# Tuning a nanobody against a Fusarium stress-response A/B barrel protein

A phenylalanine on a beta strand marks this site on the stress-response A/B barrel domain-containing protein from Fusarium. Around it lie valines and helices bearing lysines and aspartates. All structures and outcomes here came from prediction rather than measurement, and real binding may differ.

Target sequence: MANRIHRITMFKMPSKDDQAVLLEQYNKLSANQQKDGKPYILSMVVGAADEDARSQGYHFVSKTEFASMEDMKYYDDECKAHNDLKTAVKTLGVQGVLTIYFKPQAIGGVDNA

Starting nanobody: QVQLVESGGGSVQAGGSLRLSCAASGNVPILAVMGWFRQGPGKEREGVASINVETDKTYYTDSVKGRFTISQDNAKNTIYLQMNSLKPEDTAMYFCAGERYAWSDSFLASDVDYWGRGTQVTVSS

Residues are numbered sequentially along each chain, without an antibody numbering scheme. The starting nanobody met the target through its third binding loop, CDR3. Binder Trp103 lay against that phenylalanine, target Phe11, as well as target Lys86 and Val89, while binder Tyr101 rested on target Val94 and Val97. Polar binder residues reached target Lys73, Asp77, Lys86 and Lys90.

Every mutation was made in the binder, and each trial was built on and compared with the incumbent, the best design up to that point.

## Trial 1: Ser110His

Binding to the target was examined for the Ser110His variant, and the predicted result was a gain over the starting design. The serine had offered only a backbone hydrogen bond to target Lys90. Histidine kept it, settled against target Asn83 and Lys86, and hydrogen-bonded to target Thr87 and the backbone of Asn83.

An imidazole ring combines a flat surface with nitrogens that can donate or accept hydrogen bonds, which probably suited this polar helix face. The variant became the incumbent.

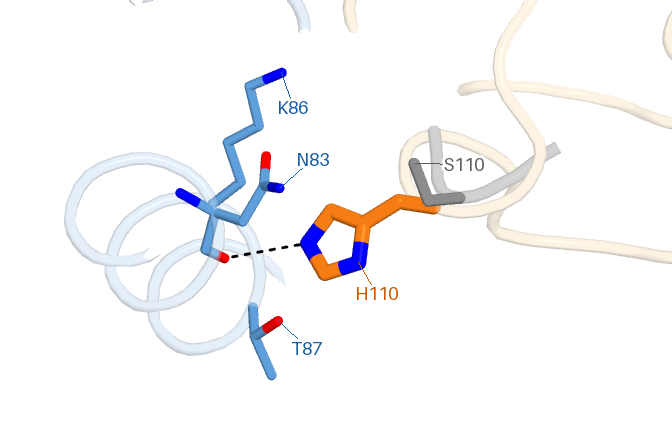
Ser110His is shown with the old side chain in gray, the new one in orange, and target Asn83, Lys86 and Thr87 in blue. Throughout, dashed lines are the polar contacts of just the one model drawn; the text follows the consensus of the predictions, so the two can differ.

## Trial 2: Tyr101Phe/Leu108Ser

Given Tyr101Phe/Leu108Ser, the variant was expected to fall short of the incumbent in binding. Phenylalanine still lay against target Val94 and Val97 and also met Gly96, but it lacked the hydroxyl with which tyrosine had bonded to the Val94 backbone. Serine only grazed target Asp77, where leucine had rested. Nearby, binder Ser104 traded its hydrogen bond to Asp77 for contact with target Asp76.

Either mutation could have been responsible, and neither was kept.

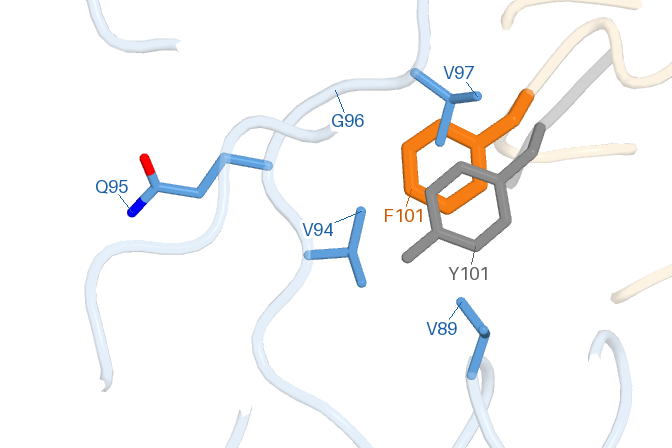
Tyr101Phe is shown with target Val89, Val94, Gln95, Gly96 and Val97.

## Trial 3: Trp103Lys

With Trp103Lys, predicted binding went down sharply. In the incumbent, the tryptophan had lain against target Lys86 and Val89. The variant could not be placed reliably on the target, so no new contacts could be read from it.

Replacing a broad ring with a flexible, positive chain beside a target lysine plausibly sacrificed nonpolar surface and added repulsion. Tryptophan stayed.

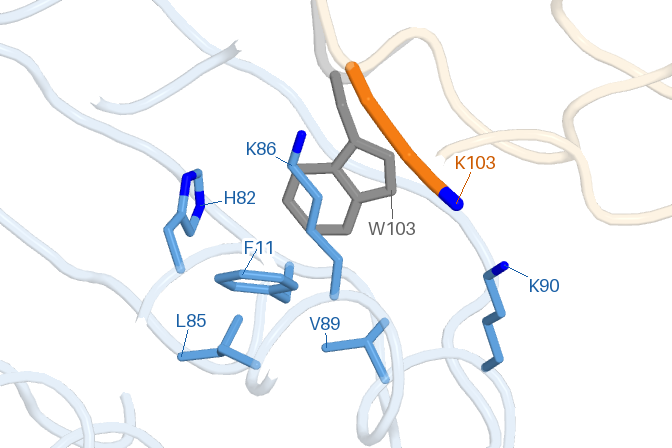
Trp103Lys is shown laid onto the earlier design's pose, with target Phe11, His82, Leu85, Lys86, Val89 and Lys90.

## Trial 4: Trp103Tyr

Relative to the incumbent, Trp103Tyr seemed in the model to disfavor complex formation. Tyrosine lost the tryptophan's contacts with target Lys86 and Val89 and merely brushed target Arg7 and Asp76. Binder Ser104 again gave up its hydrogen bond to target Asp77 and leaned on Asp76.

The penalty was smaller than with lysine, but an aromatic ring was evidently not enough. The size and shape of tryptophan's indole appeared to matter, and the incumbent stood.

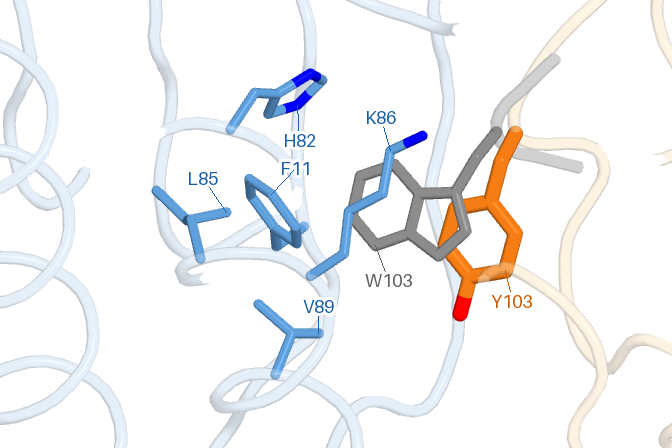
Trp103Tyr is shown with target Phe11, His82, Leu85, Lys86 and Val89.

## Trial 5: Ser106Lys

For Ser106Lys, the computed result was a gain in binding over the incumbent. The serine, hydrogen-bonded to target Lys73 and Asp77 in the starting design, made only glancing contact with them in the incumbent. Lysine formed a salt bridge with Asp77.

Its length and positive charge likely turned a marginal contact into a useful one, even with target Lys73 nearby. The mutation was carried forward alongside Ser110His.

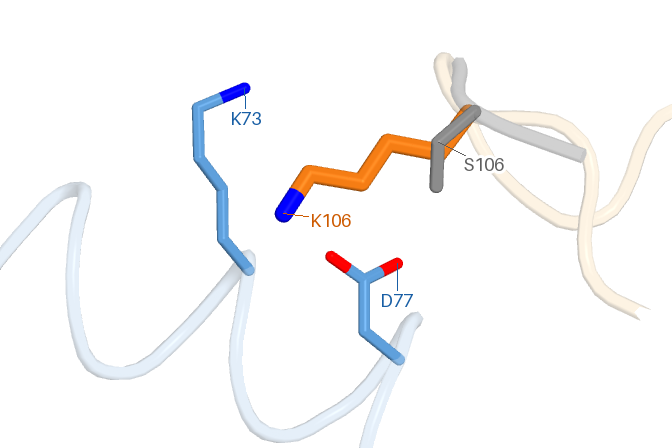
Ser106Lys is shown with target Lys73 and Asp77.

## Trial 6: Arg100Phe/Asp105Tyr

The Arg100Phe/Asp105Tyr variant was expected to fall far short of the incumbent in binding. Arginine had hydrogen-bonded to the backbone of target Lys90, whereas phenylalanine found no lasting partner. Aspartate had formed a salt bridge with target Lys73, though it sat close to the like-charged target Asp77, and tyrosine simply lay against Lys73. Elsewhere, binder Asp113 gained a salt bridge to target Lys90, and binder Tyr101 lost contact with target Gly96.

The rings apparently could not replace the polar interactions they removed, although the cost could not be divided between them. Both were discarded.

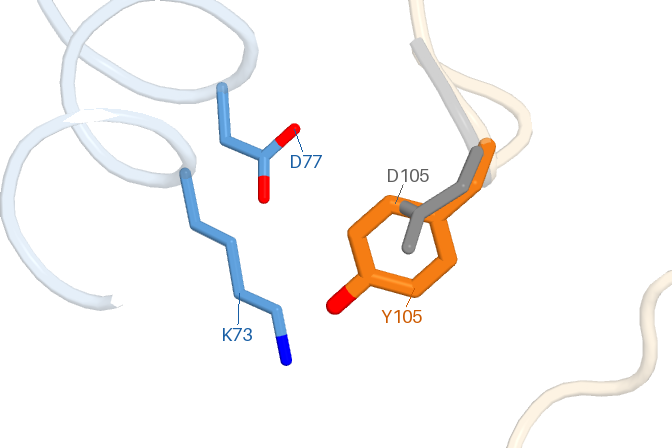
Asp105Tyr is shown with target Lys73 and Asp77.

## Trial 7: His110Ser

With His110Ser, modelled binding went down. This reversion removed the contacts with target Asn83, Lys86 and Thr87, leaving only the backbone hydrogen bond to target Lys90. Binder Tyr101 also slipped away from target Gly96.

Histidine's advantage therefore held with binder Lys106 present, supporting the idea that its side chain reached a surface serine could not. Histidine was retained.

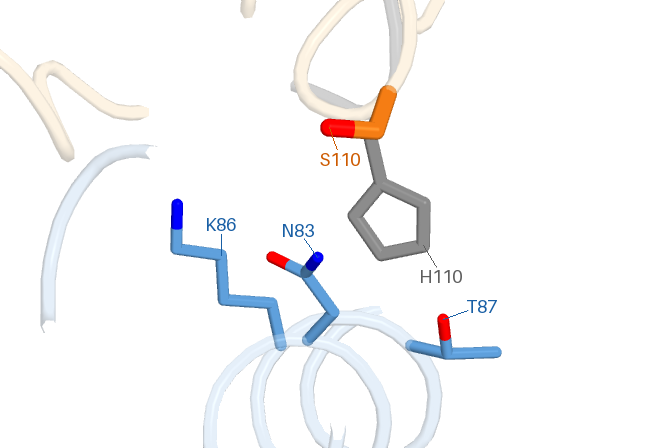
His110Ser is shown with target Asn83, Lys86 and Thr87.

## Trial 8: Leu108Arg

Compared with the incumbent, Leu108Arg was predicted to disfavor complex formation. Like leucine, arginine rested against target Asp77, and it added hydrogen bonds to target Asn83 and the backbones of Asp76 and Asp77. It also brought a positive charge close to target Lys86.

That repulsion, with the cost of stripping water from a charged group, may have outweighed the new bonds. A richer set of contacts did not make a better design, and leucine stayed.

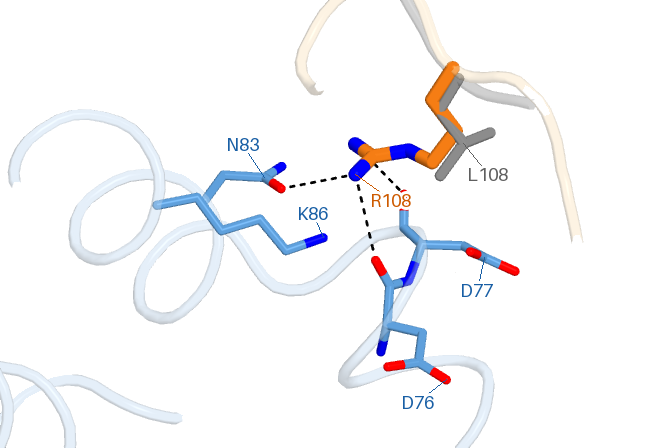
Leu108Arg is shown with target Asp76, Asp77, Asn83 and Lys86.

## Trial 9: Ile30Ser/Asp105Glu

When Ile30Ser/Asp105Glu was examined, the outcome was a predicted gain in binding over the incumbent. Binder position 30, in CDR1, had no persistent contact with the target before or after. At position 105, glutamate preserved the salt bridge to target Lys73 without aspartate's close approach to target Asp77.

The extra methylene may have let the carboxylate reach its partner while avoiding a like charge. Neither mutation was tested alone, however, so the credit belonged to the pair, and both entered the incumbent.

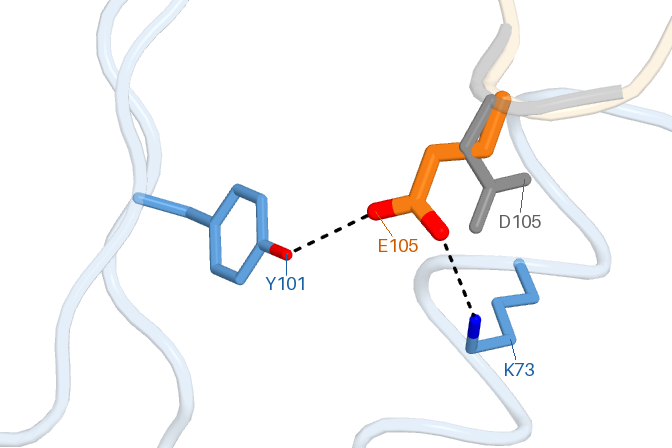
Asp105Glu is shown with target Lys73 and the target's own Tyr101.

## Trial 10: Arg100Asp

Given Arg100Asp, the variant was expected to bind less well than the incumbent. By this stage the arginine only skimmed target Lys90 and Val94, and aspartate made no consistent contact at all.

Such faint contacts explained little. Arginine may have helped through its reach or by supporting the loop, which would also fit the earlier result with phenylalanine. It was left in place.

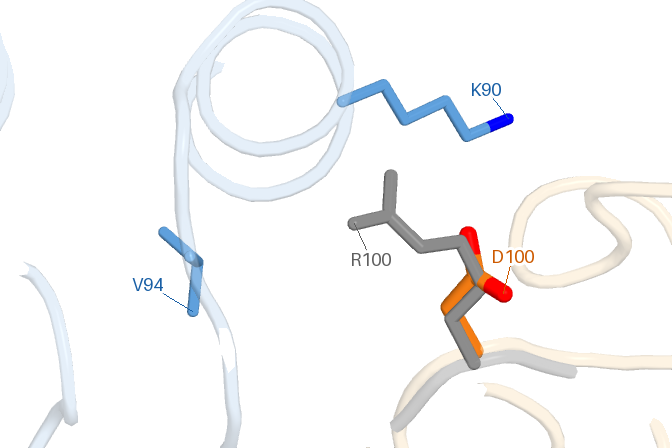
Arg100Asp is shown with target Lys90 and Val94.

## Trial 11: Leu108Phe

Predicted binding dropped steeply with Leu108Phe. Phenylalanine lay against target Asp77 as leucine had, but binder Ser104 lost its hydrogen bond to that aspartate.

The rigid ring may have displaced the neighboring part of the loop, though that lost bond hardly explained so large a drop. With serine and arginine also appearing in poorer variants, leucine seemed to offer a suitable size and shape, and it was kept.

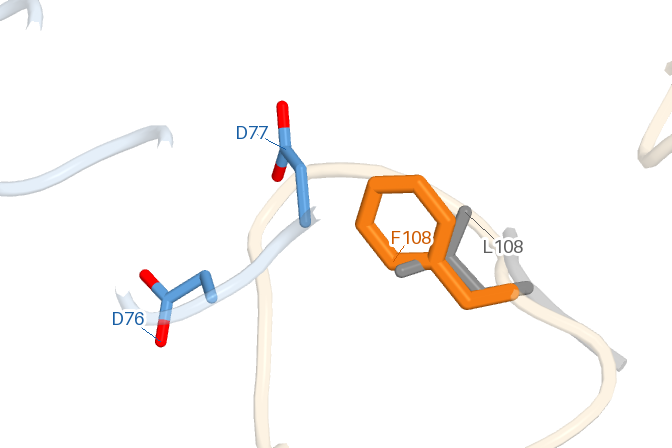
Leu108Phe is shown with target Asp76 and Asp77.

## Trial 12: Asp113Pro

Relative to the incumbent, Asp113Pro was computed to disfavor complex formation strongly. Both aspartate and proline had only marginal contact with target Lys90, so the contacts did not account for the result.

Proline restricts the backbone and lacks an amide hydrogen, which could have distorted the end of CDR3. It also removed a negative charge near the lysine. The mutation was dropped.

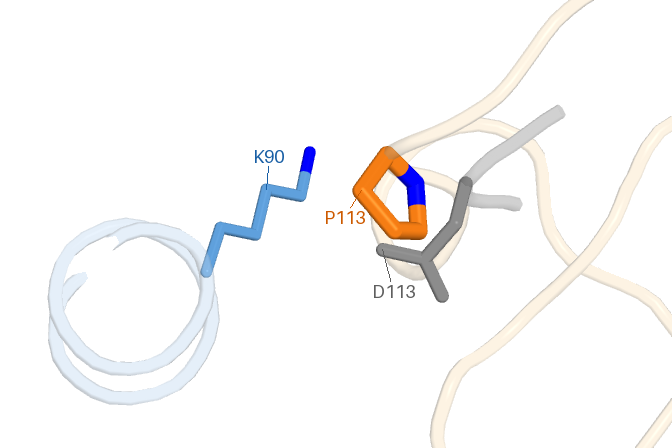
Asp113Pro is shown with target Lys90.

## Trial 13: Asp113Tyr

For Asp113Tyr, the modelled result was a loss of binding relative to the incumbent. Tyrosine made fuller contact with target Lys90 than aspartate had, but carried no charge to complement it.

Both replacements at this position removed an acid that had bridged to Lys90 in some earlier models. That attraction may have mattered even at a distance, with proline paying an additional backbone penalty. Aspartate remained.

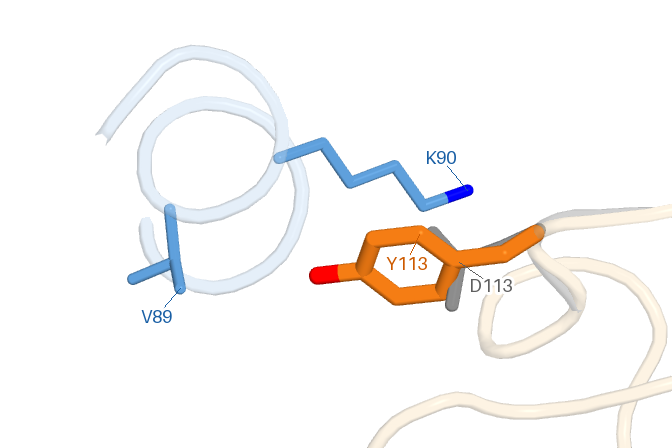
Asp113Tyr is shown with target Val89 and Lys90.

## Trial 14: Trp103Met

With Trp103Met, the variant was expected to bind far less well than the incumbent. Tryptophan had spanned target Phe11, Lys86 and Val89, while methionine reached only Lys86.

Hydrophobic character alone thus seemed insufficient. Together with the lysine and tyrosine results, this suggested that the patch needed the broad, rigid indole, so tryptophan was retained.

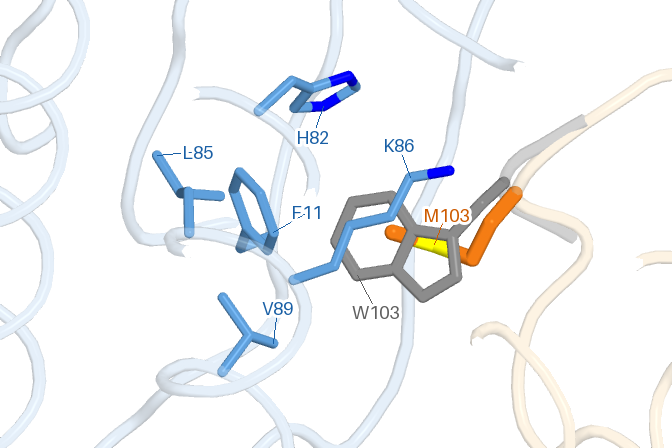
Trp103Met is shown with target Phe11, His82, Leu85, Lys86 and Val89.

## Trial 15: Asp111His/Val112Gln

With Asp111His/Val112Gln, computed binding fell markedly. Histidine stayed against target Lys86 but replaced aspartate's salt bridge with a hydrogen bond. Glutamine preserved valine's backbone hydrogen bond to target Lys90. Meanwhile, binder His110 lost its contact with Lys86 and its bonds to target Thr87 and the Asn83 backbone, bonding to the Asn83 side chain instead.

The missing charge pair and the disturbed neighbor were plausible causes, though a contribution from Val112Gln could not be excluded. Neither mutation was adopted.

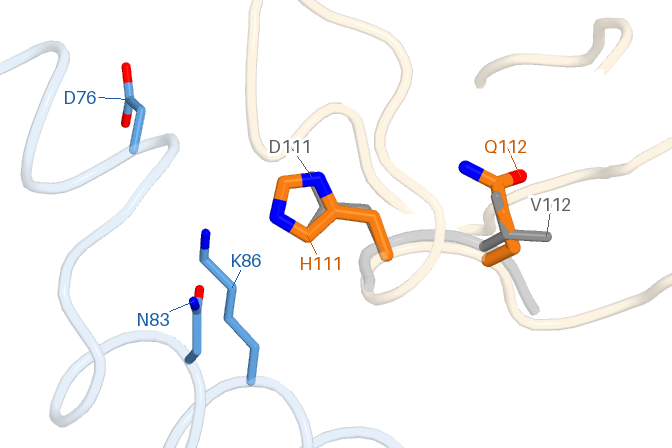
Asp111His/Val112Gln is shown with target Asp76, Asn83 and Lys86.

## Trial 16: Asp111Thr

Measured against the incumbent's prediction, Asp111Thr seemed to disfavor complex formation heavily. Threonine kept contact with target Lys86 but could not form the salt bridge. Binder His110 again exchanged its bonds to target Thr87 and the Asn83 backbone for one to the Asn83 side chain. New contacts of binder Tyr101 with target Gln95, and binder Trp103 with target Val97, did not compensate.

Changing position 111 alone was enough for a large predicted loss. The aspartate probably both paired with Lys86 and helped position His110, and it stayed.

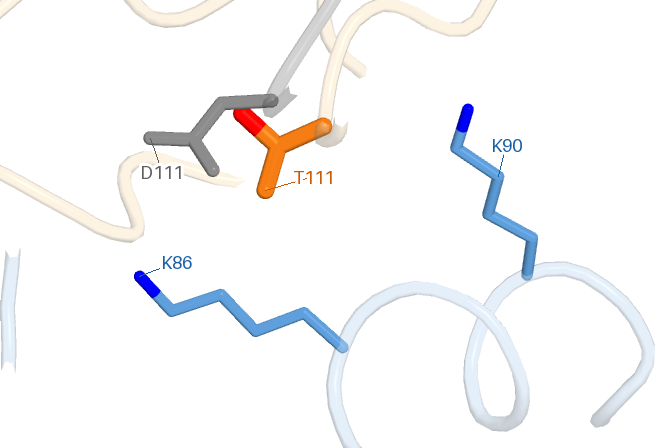
Asp111Thr is shown with target Lys86 and Lys90.

## The final design and what the target wants

The best design was the incumbent from trial 9, carrying Ile30Ser/Asp105Glu/Ser106Lys/Ser110His. It was predicted to bind far better than the starting nanobody, with a confidently modelled interface.

Final nanobody: QVQLVESGGGSVQAGGSLRLSCAASGNVPSLAVMGWFRQGPGKEREGVASINVETDKTYYTDSVKGRFTISQDNAKNTIYLQMNSLKPEDTAMYFCAGERYAWSEKFLAHDVDYWGRGTQVTVSS

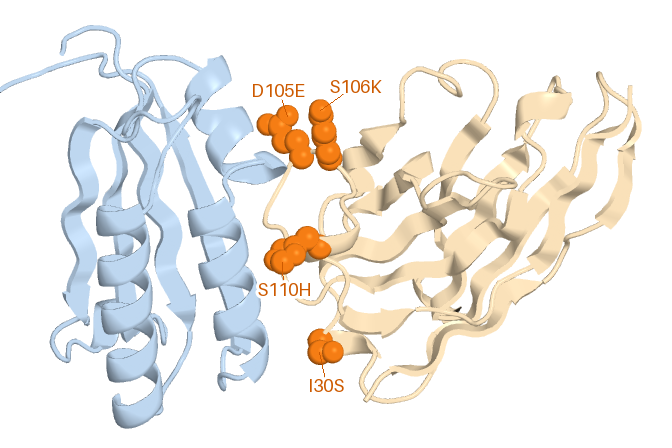
The final complex is shown with the target in pale blue, the binder in pale orange, and the side chains that differ from the start as orange spheres.

The predictions favored a CDR3 with tryptophan at 103 covering target Phe11, Lys86 and Val89, and histidine at 110 engaging target Asn83, Lys86 and Thr87. They also favored matched charges: binder Asp111 with target Lys86, binder Lys106 with target Asp77, and binder Glu105 with target Lys73, although the glutamate was tested only together with Ile30Ser.

Binder Leu108 and Ser104 supported the contact with target Asp77, and the backbones of binder His110 and Val112 held target Lys90. Binder Tyr101 covered target Val94 and Val97, though its hydroxyl was never tested alone. Binder Arg100 and Asp113 were worth keeping despite their faint contacts.

The predictions argued against smaller side chains at binder position 103, a phenyl ring or positive charge at 108, proline at 113, and removing the acids at 111 or 113. Extra contacts were no guarantee of improvement when they came with a like charge nearby or the loss of an existing polar interaction.